Q: The target is a YlxR domain-containing protein from the Terrabacteria group, possibly just one domain of it: MKHVPLRMCVACRKRRPKGELLRVVLTEGGFLLDPTGKLPGRGAYVCPDNPDCWTEKKLRRFAGGRAKALSEALMAHLGGKDGQNTHLPAG

The starting nanobody, numbered sequentially like the target, is: EVQLVESGGGLVQPGGSLRLSCTASGMVASSDLMGWYRQAPGNQRELAATIQGSGNALYADSVKGRFTISRDKNTVYLQMNSLKPEDTAVYYCHLASYTPKRGGTEYWGQGTQVTVSS

Predicted starting complex, target first:
Amino acid sequence: MKHVPLRMCVACRKRRPKGELLRVVLTEGGFLLDPTGKLPGRGAYVCPDNPDCWTEKKLRRFAGGRAKALSEALMAHLGGKDGQNTHLPAG
Amino acid sequence: EVQLVESGGGLVQPGGSLRLSCTASGMVASSDLMGWYRQAPGNQRELAATIQGSGNALYADSVKGRFTISRDKNTVYLQMNSLKPEDTAVYYCHLASYTPKRGGTEYWGQGTQVTVSS
């Protein structure tokens, strides 16, 4: 077993392997979802498989006044129906 | 499977401009990142600019104010103004996407050379 770095989800505070978490990066224009975790800058991690971690309430401690926008971005990207992919087709 | 096709590189004089474009041949979500990394000889590949479908962008400090990234669906553009010799590099189109099933994935173009020289 290779060494696996851990990170804490900012919503639920559970530690998980870094590769199981979605990184988000704060910019002047808002949050970017960072799929590979390689963007420079200040980042945080969120569980991508637990909708309770995407609520404004759970994100407020981390994101403050930006919690609503971050919640909406996570729900739009990660939210889905049972048995469906959330990836949108290219136009 | 996504393929990225870049164009727009070339040779320009200092102070000149170039516009790079890159089109993805597969499915691209609004929340995917599309952008450009660059690599000069002897250096590590570094971010130049990236953008999501929302219009939120991130620029390297070295290009802020001179480069503008924009995106129209599956095509990303990098307008490079006030070019300097230090901007000389191979520019690679980059796509990053995330799904809960596969996690993060990324795709790279083959690169286009930008040379800024007298």

A: Every structure described here, and every gain, loss or tie, is computed rather than measured.

Q: What happens with A57→V in CDR2 and A96→L in CDR3?

A: This candidate is predicted to bind worse than the starting design. Binder position 57 only grazes the target either way. A96 rests against target P35, and leucine also reaches T36, but the pose shifts and binder L33 loses target P35 and L39. The larger side chain may displace its neighbours, though the mutations are not tested separately.

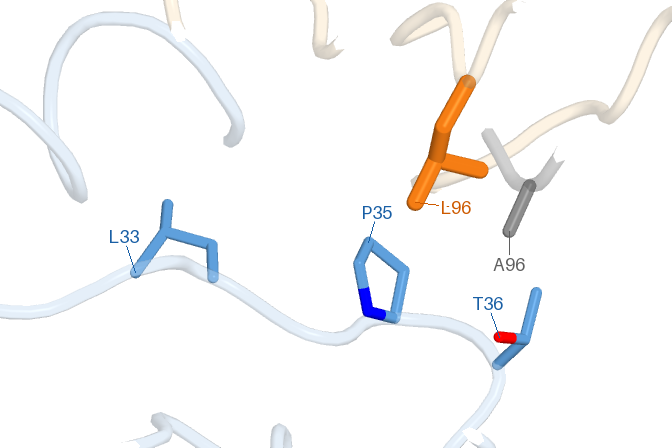
A96→L is shown with target L33, P35 and T36, with the old side chain gray, the new one orange and target residues blue. The close-ups each come from a single predicted structure, whose polar contacts are dashed; the discussion ignores those that don't recur across predictions.

Q: And D32→A in CDR1 with E106→N in CDR3?

A: Predicted binding is about the same, so the starting sequence remains the working design. Binder position 32 loses only a faint touch on target H77. Asparagine at 106 gives up the salt bridge to target K38 but hydrogen-bonds to T36, while a shifted pose brings binder W108 against K38. The salt bridge appears replaceable.

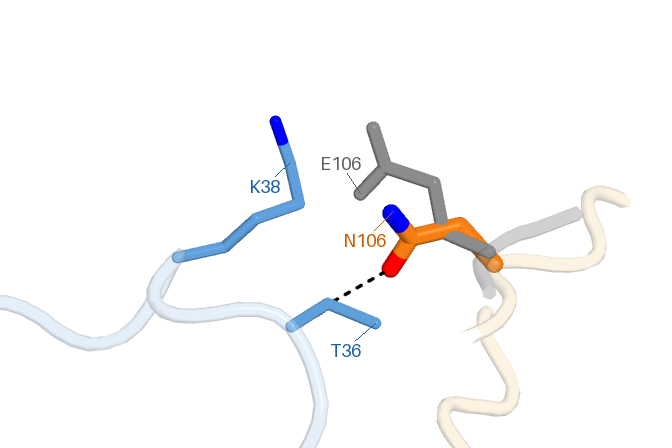
E106→N is shown with target T36 and K38.

Q: How do Y98→W and P100→K, both in CDR3, fare?

A: They outperform in silico and become part of the working design. Binder Y98 lies against target L22, P35, P48 and L78. Tryptophan keeps the first three, adds L21, and hydrogen-bonds to H77 through its backbone. Where proline only brushed target P48, K100 hydrogen-bonds to the backbone of L78. Binder L58 loses target T27. The broader ring plausibly suits this hydrophobic patch, but either mutation could account for the gain.

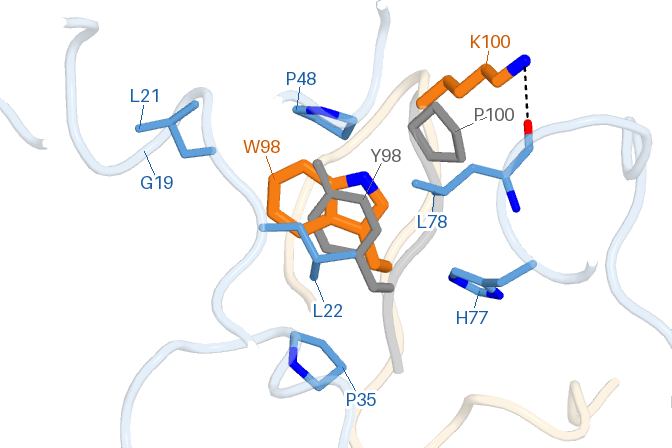
Y98→W and P100→K are shown with target L21, L22, P35, P48, H77 and L78.

Q: What about Q52→R in CDR2 with W98→K?

A: The candidate is predicted to bind far worse. No reliable complex emerges, so the new contacts are unknown. Binder Q52 had lain against target L32 and L33, hydrogen-bonding to the latter's backbone, while W98 covered the leucine and proline patch. Positive charges probably suit these nonpolar surfaces poorly.

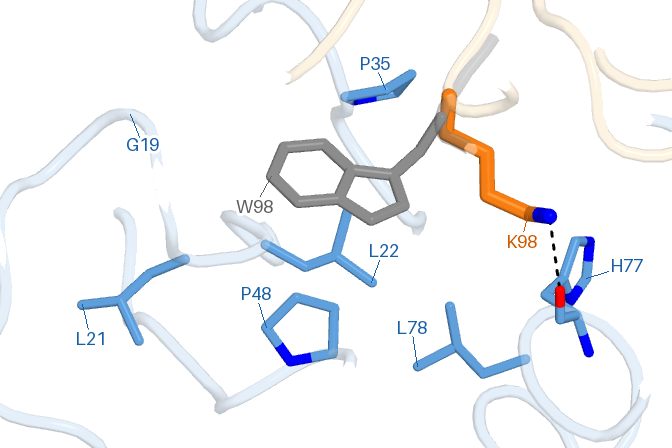
W98→K is shown with target L21, L22, P35 and P48.

Q: Suppose the pair is Q52→T and E106→T?

A: It underperforms severely in silico, again without a trustworthy pose. Short, branched threonine may not span the gap that binder Q52 crosses to target L32 and L33. E106 had contacted target T36 and K38, but its earlier tolerance of asparagine makes position 52 the likelier cause.

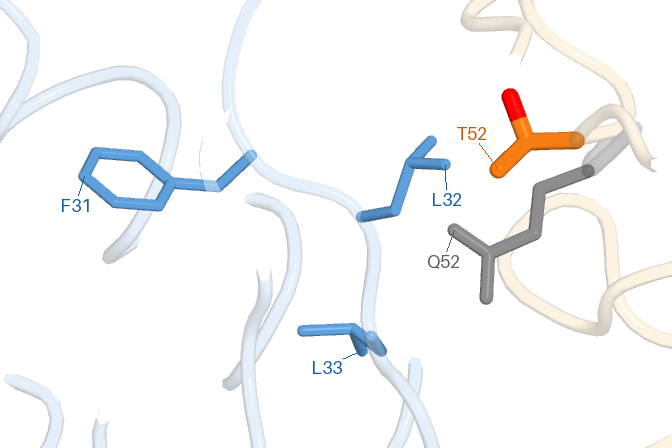
Q52→T is shown with target F31, L32 and L33.

Q: What do V28→Y in CDR1 and N56→S in CDR2 do?

A: They leave predicted binding essentially unchanged and are not kept. Binder V28 just skims target H87, whereas tyrosine lies against L88 and forms a backbone-to-backbone hydrogen bond with it. Serine at 56 exchanges a hydrogen bond to the backbone of target F31 for contact with L32. The effects may be small, or may cancel.

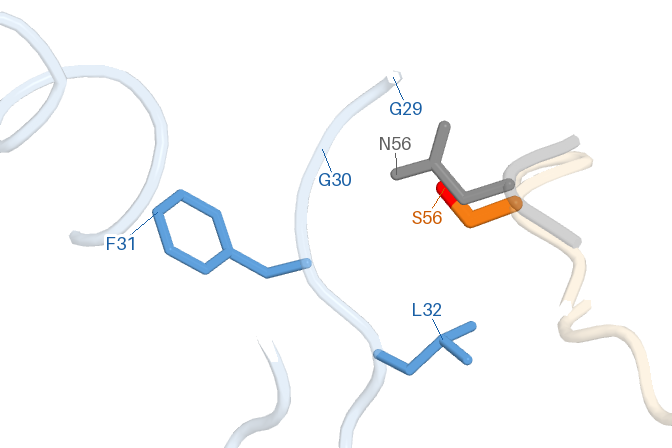
N56→S is shown with target G29, G30, F31 and L32.

Q: How about S30→D in CDR1 with A96→W?

A: This pair is predicted to bind worse. Binder position 30 loses a marginal contact with target L88. Tryptophan at 96 reaches target T36 as well as P35, and the pose moves. Binder W98 trades target L21 and P48 for L33 and D34, and binder L33 loses target L39, although L58 regains target T27. As with leucine, bulk at 96 seems to unsettle nearby packing.

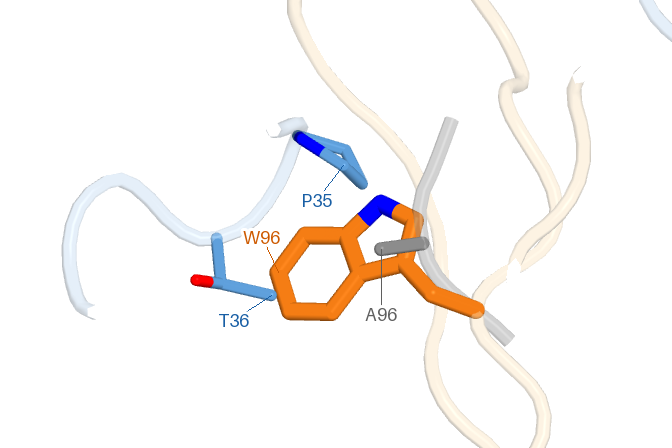
A96→W is shown with target P35 and T36.

Q: What comes of L33→Y in the binder's CDR1 with W98→N?

A: The candidate falls far behind in silico, with no dependable pose to inspect. In the working design, binder L33 and W98 both press on target P35, and L33 also meets target L39. Small, polar asparagine probably cannot replace the tryptophan's surface, and tyrosine may crowd the leucine's space.

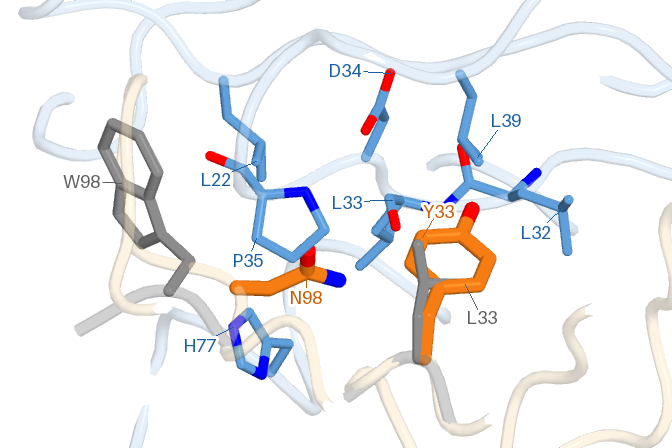
W98→N and L33→Y are laid onto the earlier design's pose, with target L22, L32, L33, P35 and L39.

Q: And two tyrosines, S30→Y and A57→Y?

A: The prediction is a tie, so the working design stays. Binder position 30 remains at the fringe, brushing target A76 and T86 instead of L88. Position 57, formerly just grazing target L32, now rests on G29 and makes backbone hydrogen bonds to T27 and G29. Binder N56 and L58 also gain contacts on that edge, but S31 loses its hydrogen bond to target H77, possibly offsetting them.

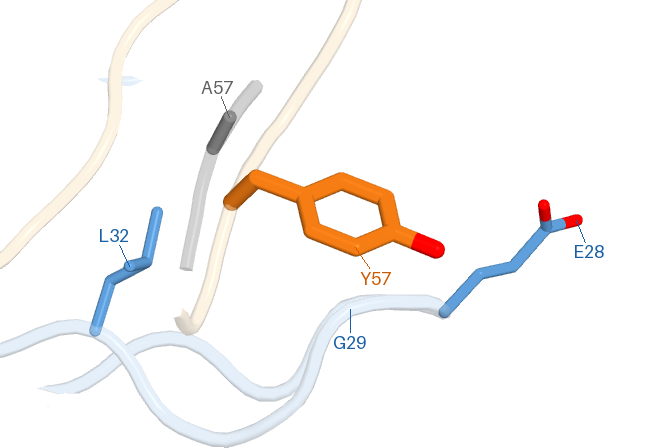
A57→Y is shown with target E28, G29 and L32.

Q: What follows from V28→I and A29→S in CDR1?

A: Neither an advantage nor a penalty is evident in silico, and the pair is left behind. The old residues hardly touch target H87 and N85. Binder I28 pairs its backbone with that of target L88, and S29 hydrogen-bonds to the backbone of T86. Bonds to this end of the target may be worth little if it is flexible.

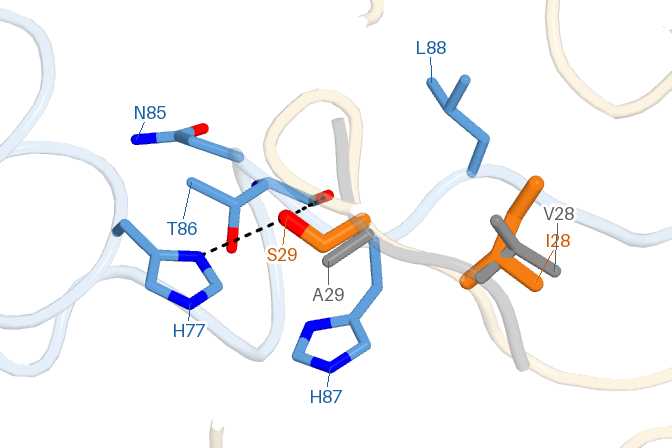
A29→S and V28→I are shown with target N85, T86, H87 and L88.

Q: What is the result of Q52→M with G104→A in CDR3?

A: The candidate is predicted to bind better and becomes the working design. Methionine lacks glutamine's hydrogen bond to target L33 but lies against F31 and L32. A104 settles onto target P35, which glycine only skimmed. Binder S31, T50 and W98 gain target L33, L39 and E20 respectively, while the S31 hydrogen bond to target H77 and the E106 salt bridge disappear. Added nonpolar packing seems to outweigh those polar losses, though the credit cannot be divided between the mutations.

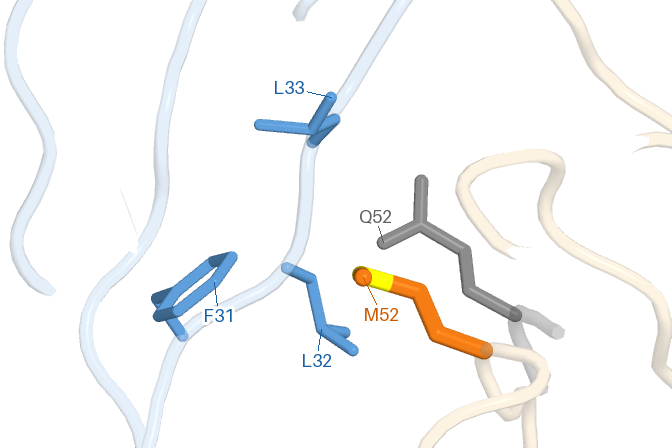
Q52→M is shown with target F31, L32 and L33.

Q: How does N56→V do alongside S97→T in CDR3?

A: Predicted binding is much worse. Valine contacts target G29, G30 and L32 but cannot make asparagine's hydrogen bond to the F31 backbone. Binder position 97 stays marginal to target P35. The pose shifts, and despite some gains elsewhere, binder S31, M52 and A96 lose target L33, F31 and P35 respectively. Serine at 56 was tolerated without that bond, so branching at 56 or 97 may be the greater problem.

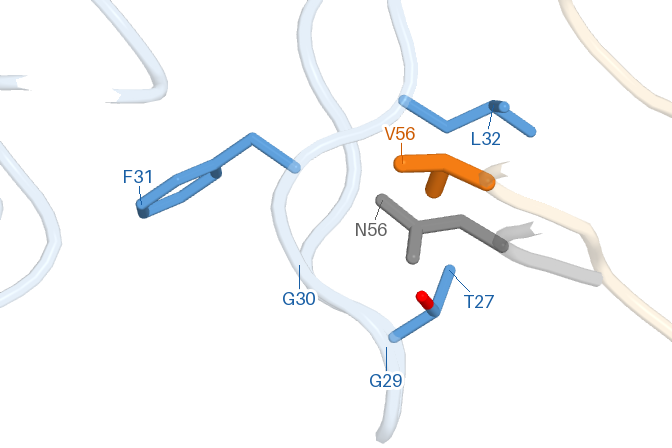
N56→V is shown with target G29, G30, F31 and L32.

Q: What about T50→V in CDR2 and Y107→P in CDR3?

A: They underperform by a wide margin in silico, and their own contacts do not explain why. Binder position 50 meets target L39 either way, and 107 has no stable contact before or after. The pose shifts, restoring the S31 hydrogen bond and E106 salt bridge but breaking binder K100's bond to target L78. Proline might distort the base of CDR3.

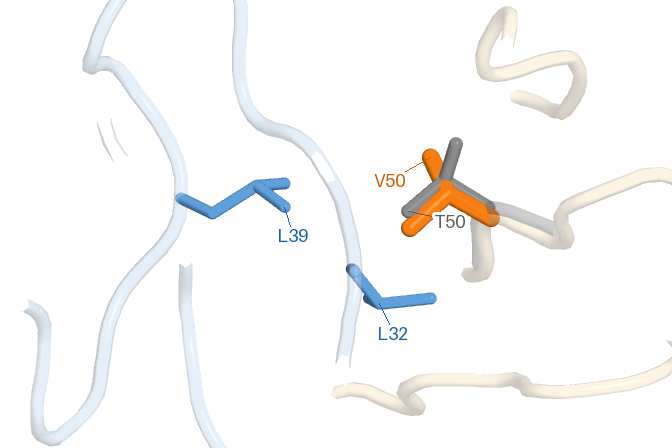
T50→V is shown with target L32 and L39.

Q: And M27→V with L33→P, both in the binder's CDR1?

A: Worse binding is predicted. Position 27 loses only a light touch on target H87. Proline at 33 keeps target P35 but swaps target L32 for L33. In the shifted pose, binder S31 moves from target L33 toward A73 and H77, M52 loses target F31, and W98 loses target E20. Proline's short ring and constrained backbone may be a poor substitute for leucine here.

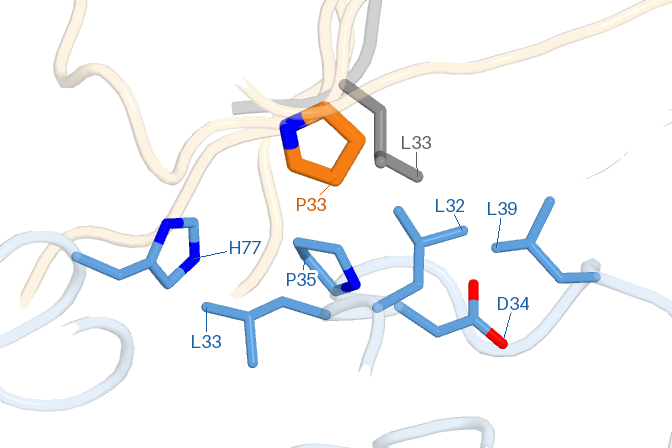
Binder L33→P is shown with target L32, L33, P35 and L39.

Q: What happens with A96→S and E106→D?

A: The candidate is predicted to bind far worse, despite new polar contacts. Binder S96 hydrogen-bonds to target T36 instead of resting on P35. D106 keeps glutamate's contact with T36, adding a hydrogen bond there and a salt bridge to K38. As the pose shifts, binder A104 and W108 gain those same two residues, but binder L33 loses target P35, and W98 loses target E20 and L21. The polar pairings may draw the binder off its hydrophobic seat.

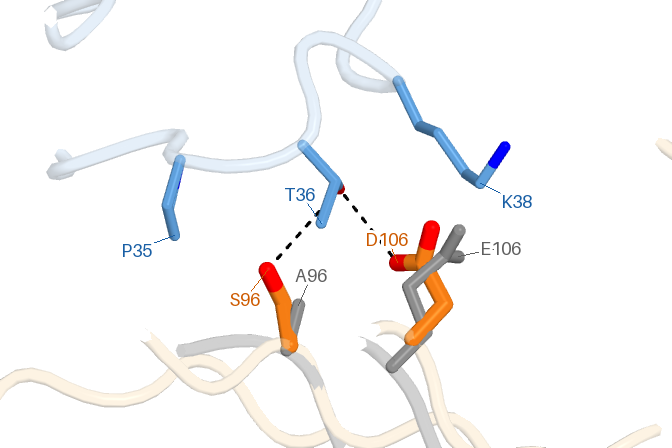
E106→D and A96→S are shown with target P35, T36 and K38.

Q: How do A29→N and S31→Y in CDR1 compare?

A: They outperform the working design in silico and are carried forward. Binder position 29 moves from target H87 to H77, where asparagine both packs and hydrogen-bonds. Y31 keeps serine's contacts with target L33 and H77 and extends over A73 and A76. The pose adjusts, bringing binder M52 against target L33 and K100 against target L78 and T86. The ring plausibly covers helix surface that serine left exposed, though its contribution cannot be separated from asparagine's.

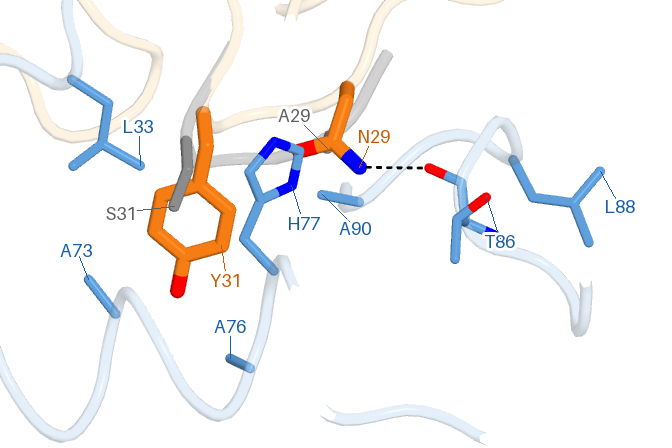
S31→Y and A29→N are shown with target L33, A73, A76 and H77.

Q: What about binder L33→T with L58→F in CDR2?

A: This candidate underperforms heavily in silico and is not adopted. Binder L33 sits against target L32 and P35, whereas threonine only skims target L32 and L33. Phenylalanine at 58 keeps target P40 and gains T27 but loses L32 and L39. With the pose shifted, binder N56 gains target G30 and the E106 salt bridge returns, while K100 loses target T86. Both leucines seem to fit this nonpolar surface better than their replacements.

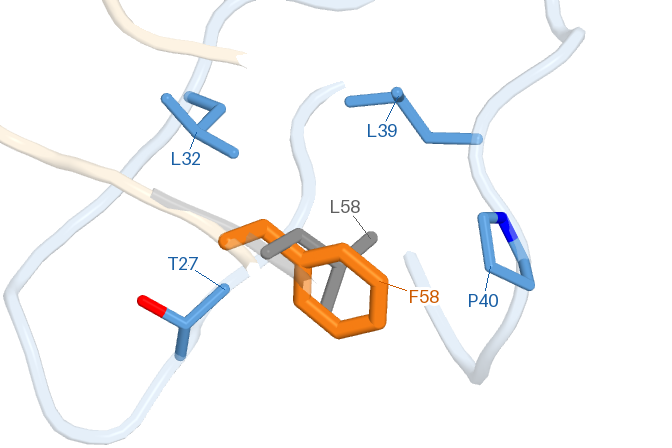
L58→F is shown with target T27, L32, L39 and P40.

Q: Which design is best overall?

A: The one carrying A29→N, S31→Y, Q52→M, Y98→W, P100→K and G104→A. It is predicted to bind far better than the start, with a confidently modelled interface.

Its sequence is: EVQLVESGGGLVQPGGSLRLSCTASGMVNSYDLMGWYRQAPGNQRELAATIMGSGNALYADSVKGRFTISRDKNTVYLQMNSLKPEDTAVYYCHLASWTKKRGATEYWGQGTQVTVSS

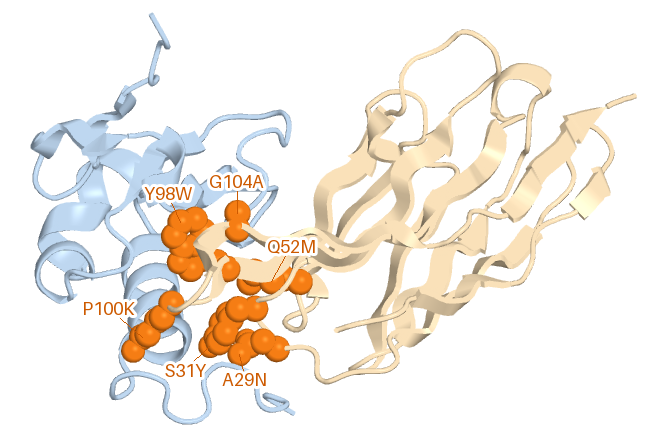
The whole final complex is shown, target pale blue and binder pale orange, with side chains that differ from the start as orange spheres.

Q: What does this target want from a binder?

A: The predictions favor well-fitted nonpolar packing, although the paired mutations make each position's role an inference. Binder position 98 suits a large aromatic over target L21, L22, P35 and P48. Around target P35, the preference is for alanine at binder 96 and 104 and leucine at 33. Target F31, L32 and L33 suit a long, uncharged methionine at 52, while binder L47, T50 and L58 cover target L39 and, between them, L32 and P40.

On the target helix from A73 to L78, the predictions favor tyrosine at binder 31, with asparagine at 29 and lysine at 100 supplying hydrogen bonds. Binder N56 bonds to the target F31 backbone, though serine is tolerated.

They disfavor bulk or polarity at binder 96, lysine or asparagine at 98, arginine or threonine at 52, and the replacements tried for the leucines at 33 and 58. Valine at 50 or 56, threonine at 97 and proline at 107 are also suspect. Extra bonds at the fringe, or a salt bridge to target K38, do not appear to make up for disturbed hydrophobic packing.